# Reshaping a minibinder's interface with a YhcG N-terminal domain protein

Target, from a YhcG N-terminal domain-containing protein of Agathobacter: MGYSVRNLKYIAKFAETYPDCEFVQQVVAQIPWGHNIVLMDKIANPEERKWYIEKSAQNGWSRNVLVHQIESGLYQRQVLHFWGISII

Starting minibinder, 82 residues: SEAEEAEEAENLMALREMKKMGRNVLSMAKKEGASPEDIAVFEEALRELEATETGEDEEVLDSFPQAALLNLAPYVFRYLRQ

Folding the sequences together gives this model.
Amino acid sequence: MGYSVRNLKYIAKFAETYPDCEFVQQVVAQIPWGHNIVLMDKIANPEERKWYIEKSAQNGWSRNVLVHQIESGLYQRQVLHFWGISII
Amino acid sequence: SEAEEAEEAENLMALREMKKMGRNVLSMAKKEGASPEDIAVFEEALRELEATETGEDEEVLDSFPQAALLNLAPYVFRYLRQ
């Protein structure tokens, strides 16, 4: 549960992950730092990270809720299955 | 344990490095004429970070990087890219 000081080291990784300052200020920095650490640790796909950032902001997810949604594969169910759902 | 002591030392170093970044970012922002409102928000977060000695204040450690990126991202990126 505790927030570790080592999470502060992610600032350099963050700048490498999101090289566009405008995108950072408008989108990525709108969610708490701990949420962004989770996304960088758990998700390699930039489009998937952006999707979770937007969903987290829209729904006011806690960090634990964000983790649960990622682990349950929400992106895969709602985005990658849209092709199949669109046929119905 | 030796691993626990090494992790603690690394965490304290990371805290010192973040404080150094904060001071440099603030200096650059003031020199470059950044928005007084953005500076004021960041200054408050930096003061709280500077008061933290061991990294036990979870809210401060979570809020400081966010405040830096929301208000002063160009200066943060400039610092990190040097």
């Amino acid at each position: 549960m505790g927030y570790s000081v080592r999470n502060l080291k992610y600032i350099a990784k963050f700048a490498e992950t999101y090289p566009d300052c405008e995108f950072v200020q408008q989108v990525v920095a709108q969610i708490p730092w701990g949420h962004n650490i989770v996304l960088m640790d758990k998700i390699a796909n930039p489009e998937e990270r952006k999707w979770y950032i937007e969903k987290s902001a829209q729904n006011g997810w806690s960090r634990n809720v964000l983790v649960h949604q990622i682990e349950s594969g929400l992106y895969q169910r709602q985005v990658l299955h849209f092709w199949g759902i669109s046929i119905i | 344990s030796e691993a626990e002591e090494a992790e603690e030392a690394e965490n304290l170093m990371a805290l010192r490095e973040m404080k150094k970044m904060g001071r440099n970012v603030l200096s650059m922002a003031k020199k470059e004429g950044a928005s007084p409102e953005d500076i004021a928000v960041f200054e408050e977060a930096l003061r709280e970070l500077e008061a933290t000695e061991t990294g036990e204040d979870e809210e401060v450690l979570d809020s400081f990087p966010q405040a830096a990126l929301l208000n002063l991202a160009p200066y943060v990126f400039r610092y990190l890219r040097q």

All structures and binding effects described here were predicted by computation, and none was measured.

The site combined a largely hydrophobic surface, including target Leu8, Ile11, Phe14 and Trp33, with accessible backbone near the target's N-terminus and around its Ala29 and Ile31. The binder's helix 1 lay against target residues 5 to 11, while its helix 3 reached from target Tyr3 past Trp33 to Pro19. Each round applied mutations to the best design so far, and mutation names always refer to the binder.

## The hydrophobic surface and its borders

Round 1 introduced p.Asn11Phe + p.Gly55Tyr + p.Asp62Phe, which underperformed the starting design by a wide margin in silico. Binder Asn11 had rested on target Val5, Gly55 had grazed target Tyr3 and Val5, and Asp62 had hydrogen-bonded to the backbone of target Gly34. The variant could not be placed reliably, so crowding by the aromatic rings was only a possible explanation.

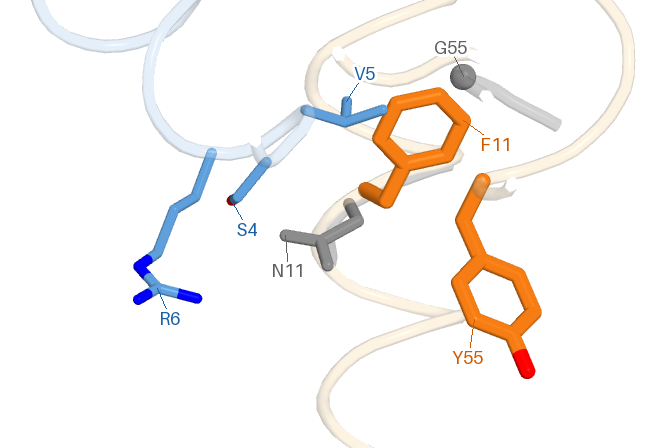
Mutations p.Asn11Phe + p.Gly55Tyr, laid onto the earlier pose near target Ser4, Val5 and Arg6, with old side chains gray, new ones orange and target residues blue. Here and below, any dashes link polar atoms that lie close in one sampled model; the discussion ignores those that don't recur across predictions.

Round 2, p.Asn11Arg + p.Met18Glu + p.Leu61Ile, gave a large predicted loss. Binder Met18 had covered target Leu8 and Ile11, and binder Leu61 had lain against target Tyr3 and Val5. No dependable complex emerged. Burying a charge means stripping away its water, which made glutamate at position 18 a reasonable suspect.

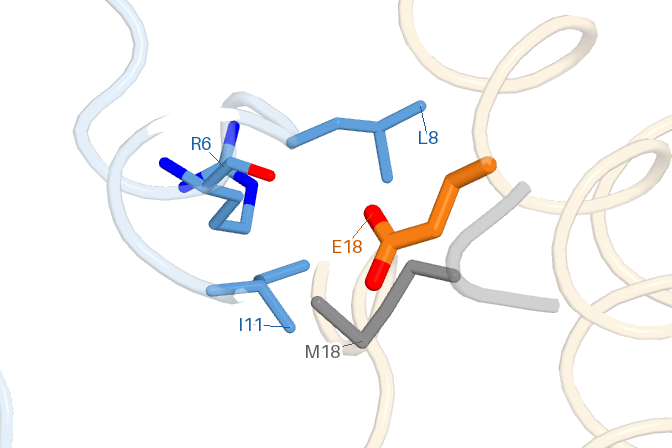
Mutation p.Met18Glu with target Arg6, Leu8 and Ile11.

In round 3, p.Gly55Phe + p.Leu70Val + p.Leu72Thr was inferior by the score. Binder Phe55 reached target Met1 and made a backbone hydrogen bond to Ser4. However, the shorter Val70 lost target Gln30 while keeping Gln25 and Ala29, and binder Thr72 gave up a faint contact with target Gln25. The new loop contacts apparently did not cover the costs of the combination.

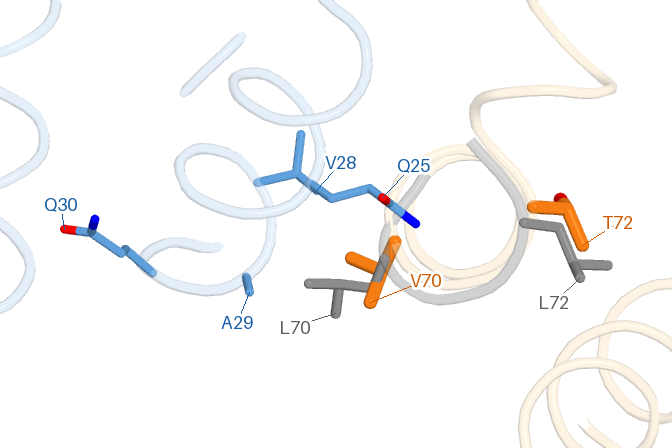
Mutations p.Leu70Val + p.Leu72Thr with target Gln25, Val28, Ala29 and Gln30.

Round 4 tried p.Ala9Phe + p.Leu15Phe and produced a predicted loss. Binder position 9 made no lasting target contact before or after, and Phe15 lost leucine's light touch on target Val5 and Leu8. Although binder Met18 gained contact with target Asn7, neither ring found a partner for its added hydrophobic surface.

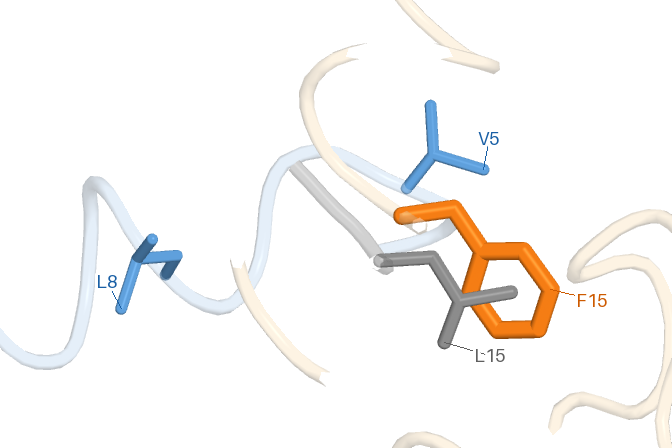
Mutation p.Leu15Phe beside target Val5 and Leu8.

Round 5 combined p.Leu61Phe + p.Leu69Ala + p.Ala73Leu and was far inferior by the score. Binder Leu69 had nestled among target Ile11, Phe14, Val24 and Trp33, while Leu61 met target Tyr3 and Val5, and Ala73 met target Gln25. Alanine may have hollowed out this central contact as its flanks grew bulkier, but the variant's placement was too uncertain to tell.

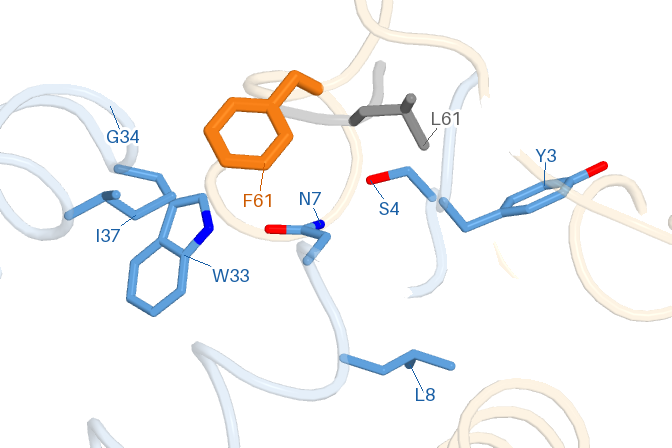
Mutation p.Leu61Phe among target Tyr3, Ser4, Asn7, Leu8 and Trp33.

With p.Met18Lys + p.Gln66Asn, round 6 underperformed heavily in silico. Binder Gln66 had hydrogen-bonded to the backbone of target Ala29 and Ile31. Asparagine offered the same amide with less reach, while lysine put a charge where methionine had met target Leu8 and Ile11. Either could explain why no convincing arrangement was found.

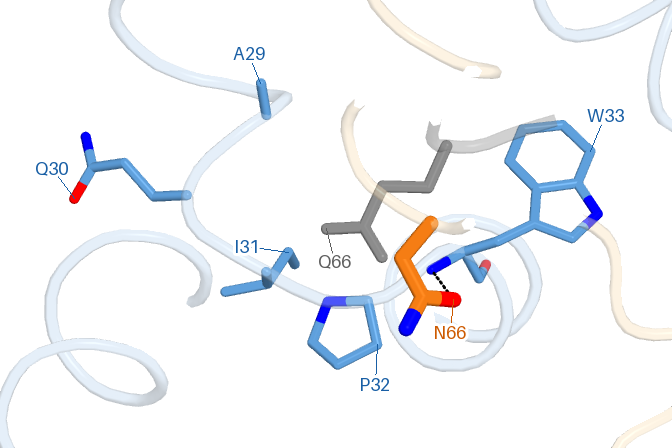
Mutation p.Gln66Asn beside target residues Ala29 to Trp33.

Round 7, p.Leu15Asn + p.Leu72Tyr + p.Phe77Leu, brought a large predicted loss. Binder Leu15 and Leu72 had been marginal, whereas Phe77 had sat against target Ala15, Pro19 and Cys21. Removing that broad ring was a plausible cause, though there was no trustworthy model of the new contacts.

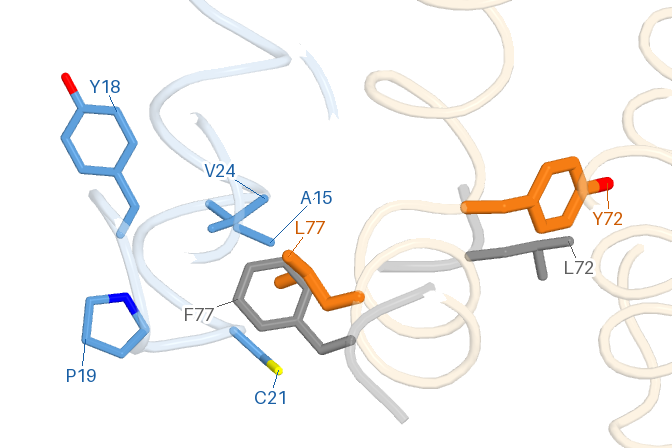
Mutations p.Phe77Leu + p.Leu72Tyr with target Ala15, Tyr18, Pro19, Cys21 and Val24.

Round 8 tried p.Met18Leu + p.Leu61Gln and outperformed the starting design in silico. Binder Leu18 kept target Leu8 and exchanged Ile11 for Ser4. Binder Gln61 stayed against target Tyr3, hydrogen-bonded to Ser4 and made a backbone hydrogen bond to Asn7, suggesting that an amide suited this polar border. Elsewhere, binder Glu58 gained a hydrogen bond to target Tyr3, and Asp62 a salt bridge to target Arg6. Neither mutation was tested alone, and both were carried forward in the new best design so far.

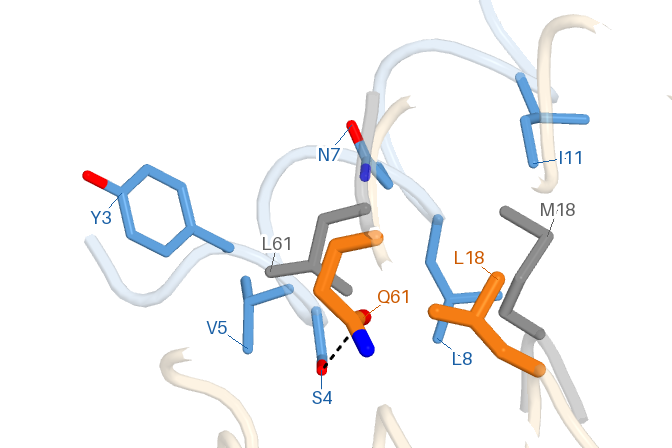
Mutations p.Leu61Gln + p.Met18Leu with target Tyr3, Ser4, Asn7, Leu8 and Ile11.

## The target's N-terminus and Trp33

In round 9, p.Leu15Thr + p.Gln66Lys was far inferior by the score. In the updated complex, binder Gln66 had hydrogen-bonded to the backbone of target Val28 and Trp33, whereas lysine merely leaned on Val28. Binder Thr15 gained a hydrogen bond to target Ser4, but Asn11 lost its bond to that residue's backbone and Asp62 lost its salt bridge. Glutamine can both donate and accept hydrogen bonds, a versatility that lysine lacks and this backbone may have favored.

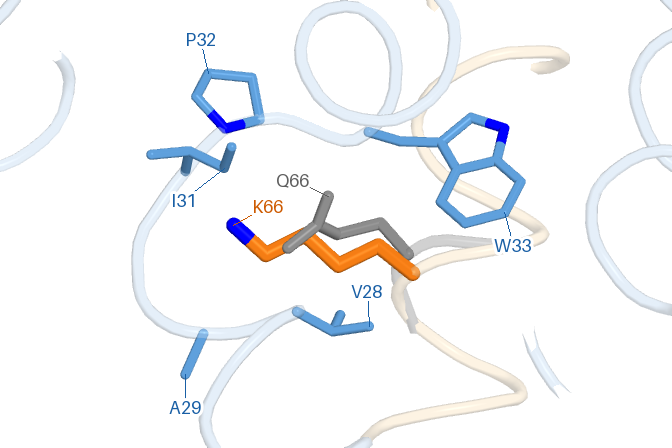
Mutation p.Gln66Lys with target Val28, Ala29, Ile31, Pro32 and Trp33.

Round 10 introduced p.Glu58Asp + p.Pro65Asp + p.Pro74Gly, for a large predicted loss. Binder Glu58 had engaged target Tyr3 and Arg63, Pro65 had fitted against target Asn7, Ile11 and Trp33, and Pro74 had touched target Cys21. The variant had no reliable placement. A charge in the largely nonpolar surroundings of position 65 was probably costly, and glycine may have loosened the helix.

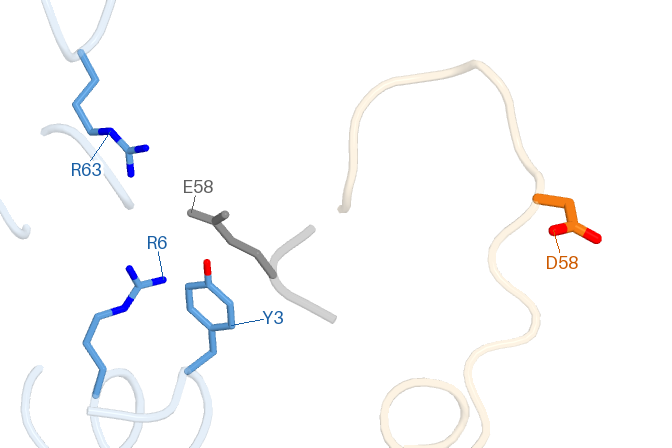
Mutation p.Glu58Asp, laid onto the earlier pose, with target Tyr3, Arg6 and Arg63.

Round 11, p.Asn11Asp + p.Gln61Leu + p.Pro65Ala, came out about level in silico and was not kept. Binder Asp11 preserved the hydrogen bonds to the backbone of target Ser4 and Val5 and also bonded to the Ser4 side chain. Binder Leu61 lost glutamine's bond to that serine, and Ala65 no longer reached target Asn7. Gains and losses may have cancelled.

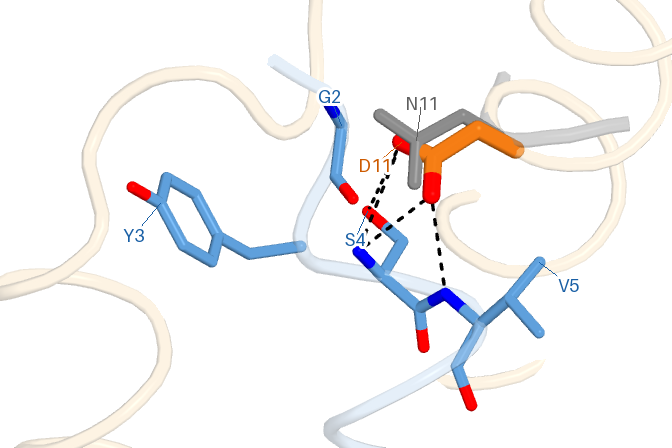
Mutation p.Asn11Asp beside target Gly2, Tyr3, Ser4 and Val5.

With p.Leu15His + p.Asp62Thr + p.Pro65His, round 12 underperformed in silico. Binder His15 gained a hydrogen bond to target Ser4, and His65 kept proline's partners. Binder Thr62, however, lost the salt bridge to target Arg6 and most contact with Trp33, while Gln66 let go of target Val28 and Leu69 of target Val24. This loosening along helix 3 may have outweighed the additions.

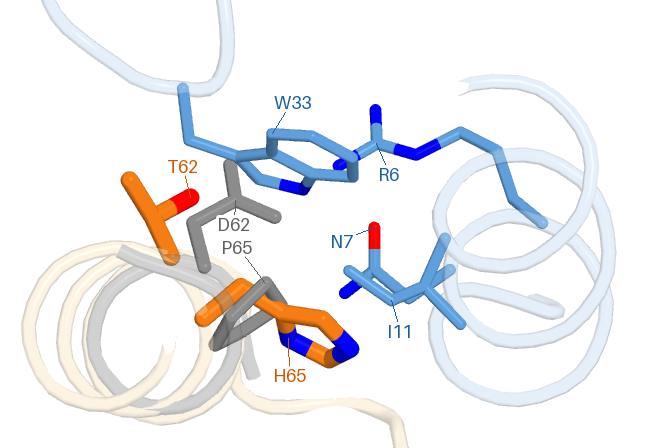
Mutations p.Pro65His + p.Asp62Thr with target Arg6, Asn7, Ile11 and Trp33.

Round 13 combined p.Glu56Trp + p.Gln66Leu + p.Val76Thr, and the predicted loss was large. Binder Glu56 had only skimmed target Tyr3, as Val76 had target Ile11. No credible complex was obtained, but a leucine side chain could not have reproduced the hydrogen bonds of Gln66, which again pointed to that amide.

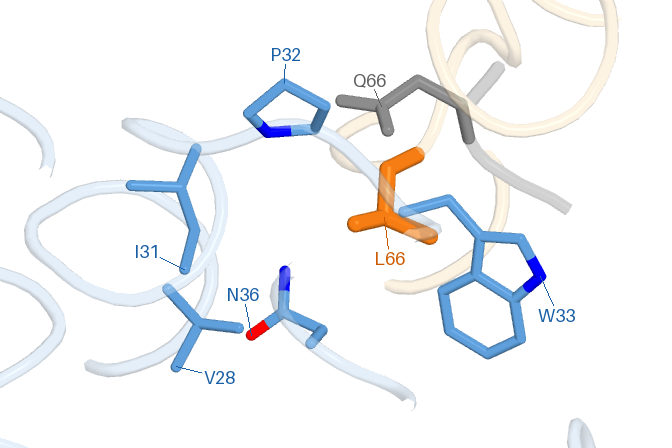
Mutation p.Gln66Leu with target Val28, Ile31, Pro32, Trp33 and Asn36.

Round 14 introduced p.Asn11Asp + p.Glu58Asp + p.Pro65Ile and was far superior by the score, becoming the best design so far. Binder Asp11 hydrogen-bonded to the backbone of target Tyr3 as well as Ser4 and Val5. A carboxylate generally suits such a spot, where a helix begins and backbone NH groups lack partners. Binder Ile65 retained target Asn7, Ile11 and Trp33, and the neighboring Gln66 shifted its bonds to the backbone of target Ala29 and Ile31. Binder Asp58 kept only its packing on target Tyr3, and the salt bridges to target Arg6 and Arg63 disappeared.

Isoleucine may have filled the hydrophobic surface better than proline, alanine or the polar replacements, while restoring a backbone NH to the helix. It was the only mutation here not tried before, but the aspartates had appeared with different companions, so the credit stayed shared.

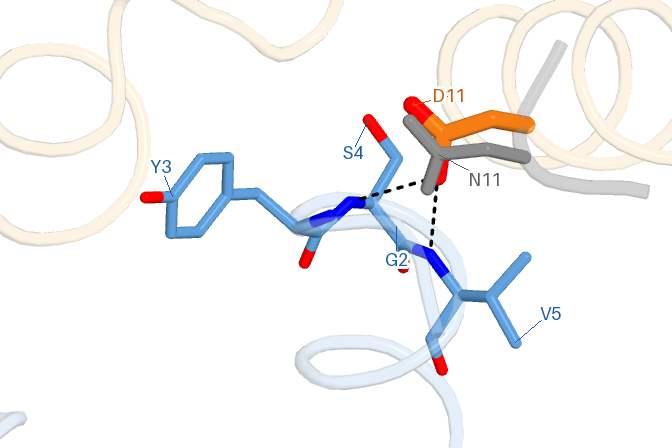
Mutation p.Asn11Asp with target residues Gly2 to Val5.

## The rim and the surface around target Leu8

Round 15, p.Glu7Asp + p.Met21Ile + p.Leu70Met, gave a predicted loss. Binder Asp7 lost a faint contact with target Met1, and Ile21 brushed target Leu8 instead of Ile11. Binder Met70 kept leucine's contacts with target Gln25 and Ala29. These small differences did not explain the result.

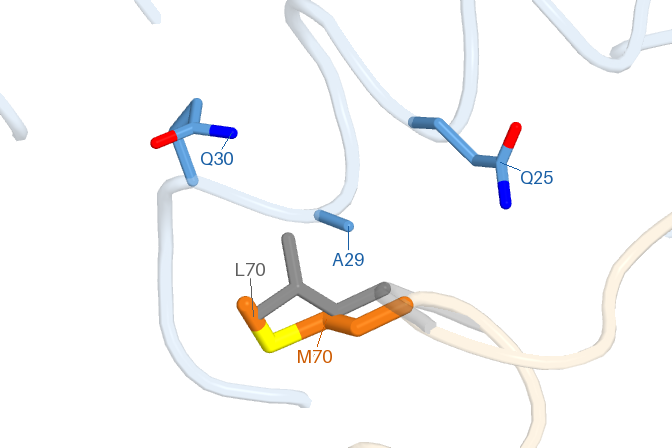
Mutation p.Leu70Met beside target Gln25, Ala29 and Gln30.

In round 16, p.Gly55Ser + p.Asp62Leu underperformed sharply in silico. Binder Ser55 remained at the fringe of target Tyr3 and Ser4, and Leu62 lay against target Trp33 as aspartate had. The contacts offered no clear cause. The binder's loop may have needed glycine's flexibility, or position 62 may have benefited from a negative charge near the target's arginines.

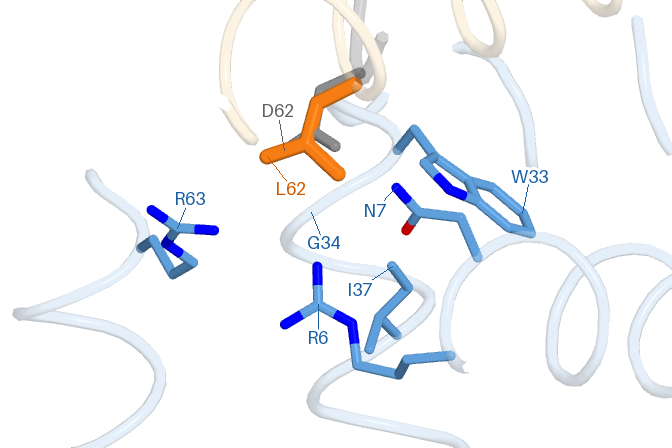
Mutation p.Asp62Leu among target Arg6, Asn7, Trp33, Gly34, Ile37 and Arg63.

Round 17 tried p.Leu18Tyr + p.Gly55Ala + p.Asn71Glu, which was far inferior by the score. Where binder Leu18 had rested on target Leu8 alone, tyrosine also reached Ser4 and Asn7 and hydrogen-bonded to the target backbone. Binder positions 55 and 71 kept their contacts. The richer interface thus did not account for the outcome, and a strained fit of the ring or the missing glycine may have been responsible.

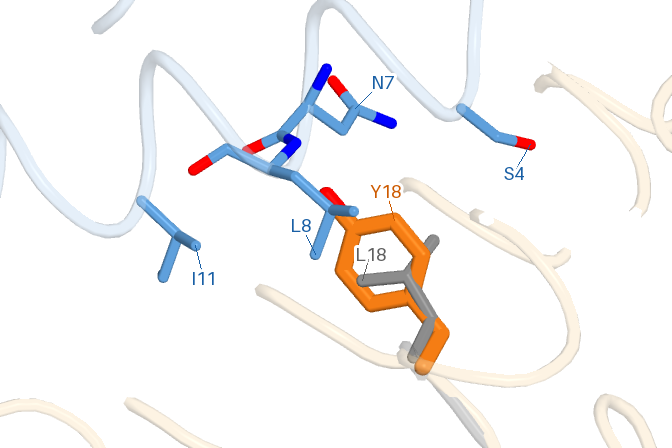
Mutation p.Leu18Tyr with target Ser4, Asn7, Leu8 and Ile11.

Round 18 combined p.Leu18Met + p.Gln61Asp + p.Leu69Met, with a large predicted loss. Binder Met69 kept target Phe14 but traded Trp33 for Val28, and Met18 added target Ser4. Binder Asp61 still hydrogen-bonded to target Ser4 and Asn7, while binder Glu10 and Asp11 lost their packing on target Val5. Poorer coverage of the tryptophan and the new charge at position 61 were both plausible costs.

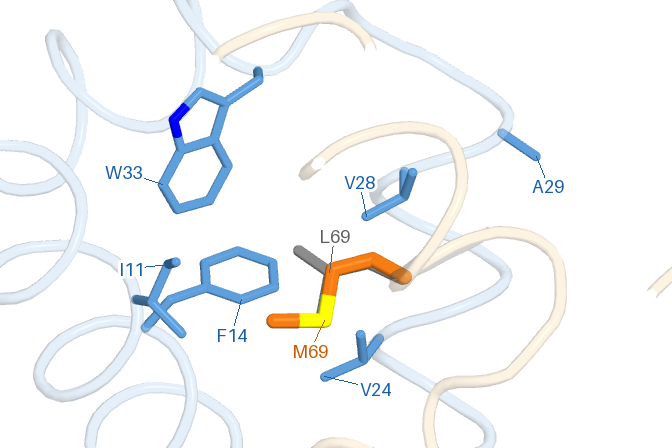
Mutation p.Leu69Met among target Ile11, Phe14, Val24, Val28, Ala29 and Trp33.

With p.Glu7Gln + p.Leu18Trp + p.Ala73Gln, round 19 greatly underperformed in silico. Binder Trp18 spread over target Asn7, Leu8 and Ile11, Gln7 settled on target Met1, and Gln73 hydrogen-bonded to target Gln25. In exchange, binder Ile65 lost target Ile11, Asp11 lost its packing on target Val5, and Asn71 lost its backbone bond to target Gln25. The larger side chains seemed to displace established contacts.

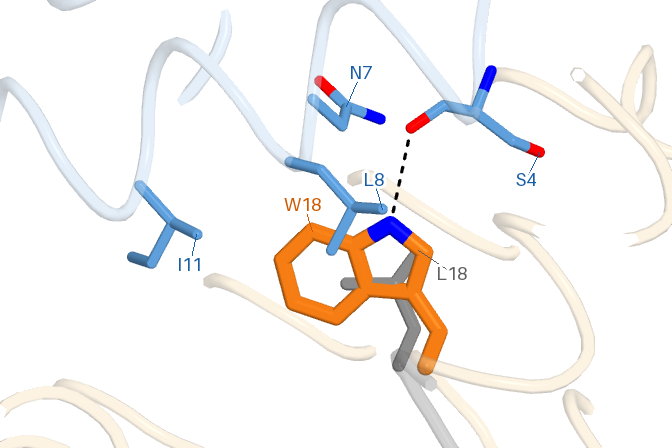
Mutation p.Leu18Trp with target Ser4, Asn7, Leu8 and Ile11.

## The whole interface

The best design overall came from round 14. It carried p.Asn11Asp + p.Met18Leu + p.Glu58Asp + p.Leu61Gln + p.Pro65Ile and far outperformed the starting design in silico.

Final sequence: SEAEEAEEAEDLMALRELKKMGRNVLSMAKKEGASPEDIAVFEEALRELEATETGEDDEVQDSFIQAALLNLAPYVFRYLRQ

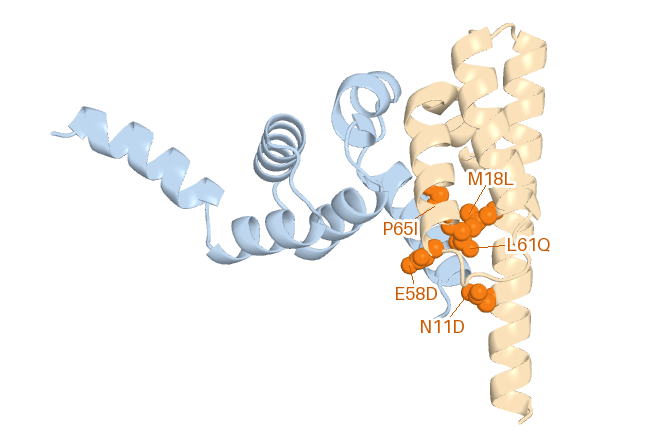
The final complex, with the target pale blue, the binder pale orange and side chains that differ from the start as orange spheres.

The predictions favored a binder with moderately sized aliphatic residues at the center: Leu18 on target Leu8, Ile65 against target Asn7, Ile11 and Trp33, and Leu69 on target Phe14 and Trp33. Farther along, the binder's aromatic Phe77 covered target Phe14, Ala15, Tyr18, Pro19 and Cys21.

Around that center, they favored well-placed hydrogen-bonding groups: binder Asp11 at the backbone of target residues 3 to 5, Gln61 at target Ser4 and Asn7, and Gln66 at the backbone of target Ala29 and Ile31. Every variant that replaced Gln66 showed a large predicted loss, and all that replaced binder Gly55 or Asp62 also underperformed.

Because mutations came in groups, the lessons for single positions remained inferences. Within that limit, the predictions favored avoiding charges at binder positions 18 and 65, large rings at 18, bulkier residues at 73, and smaller ones at 69 and 77. Extra contacts alone were a poor guide, particularly when they came at the expense of existing packing.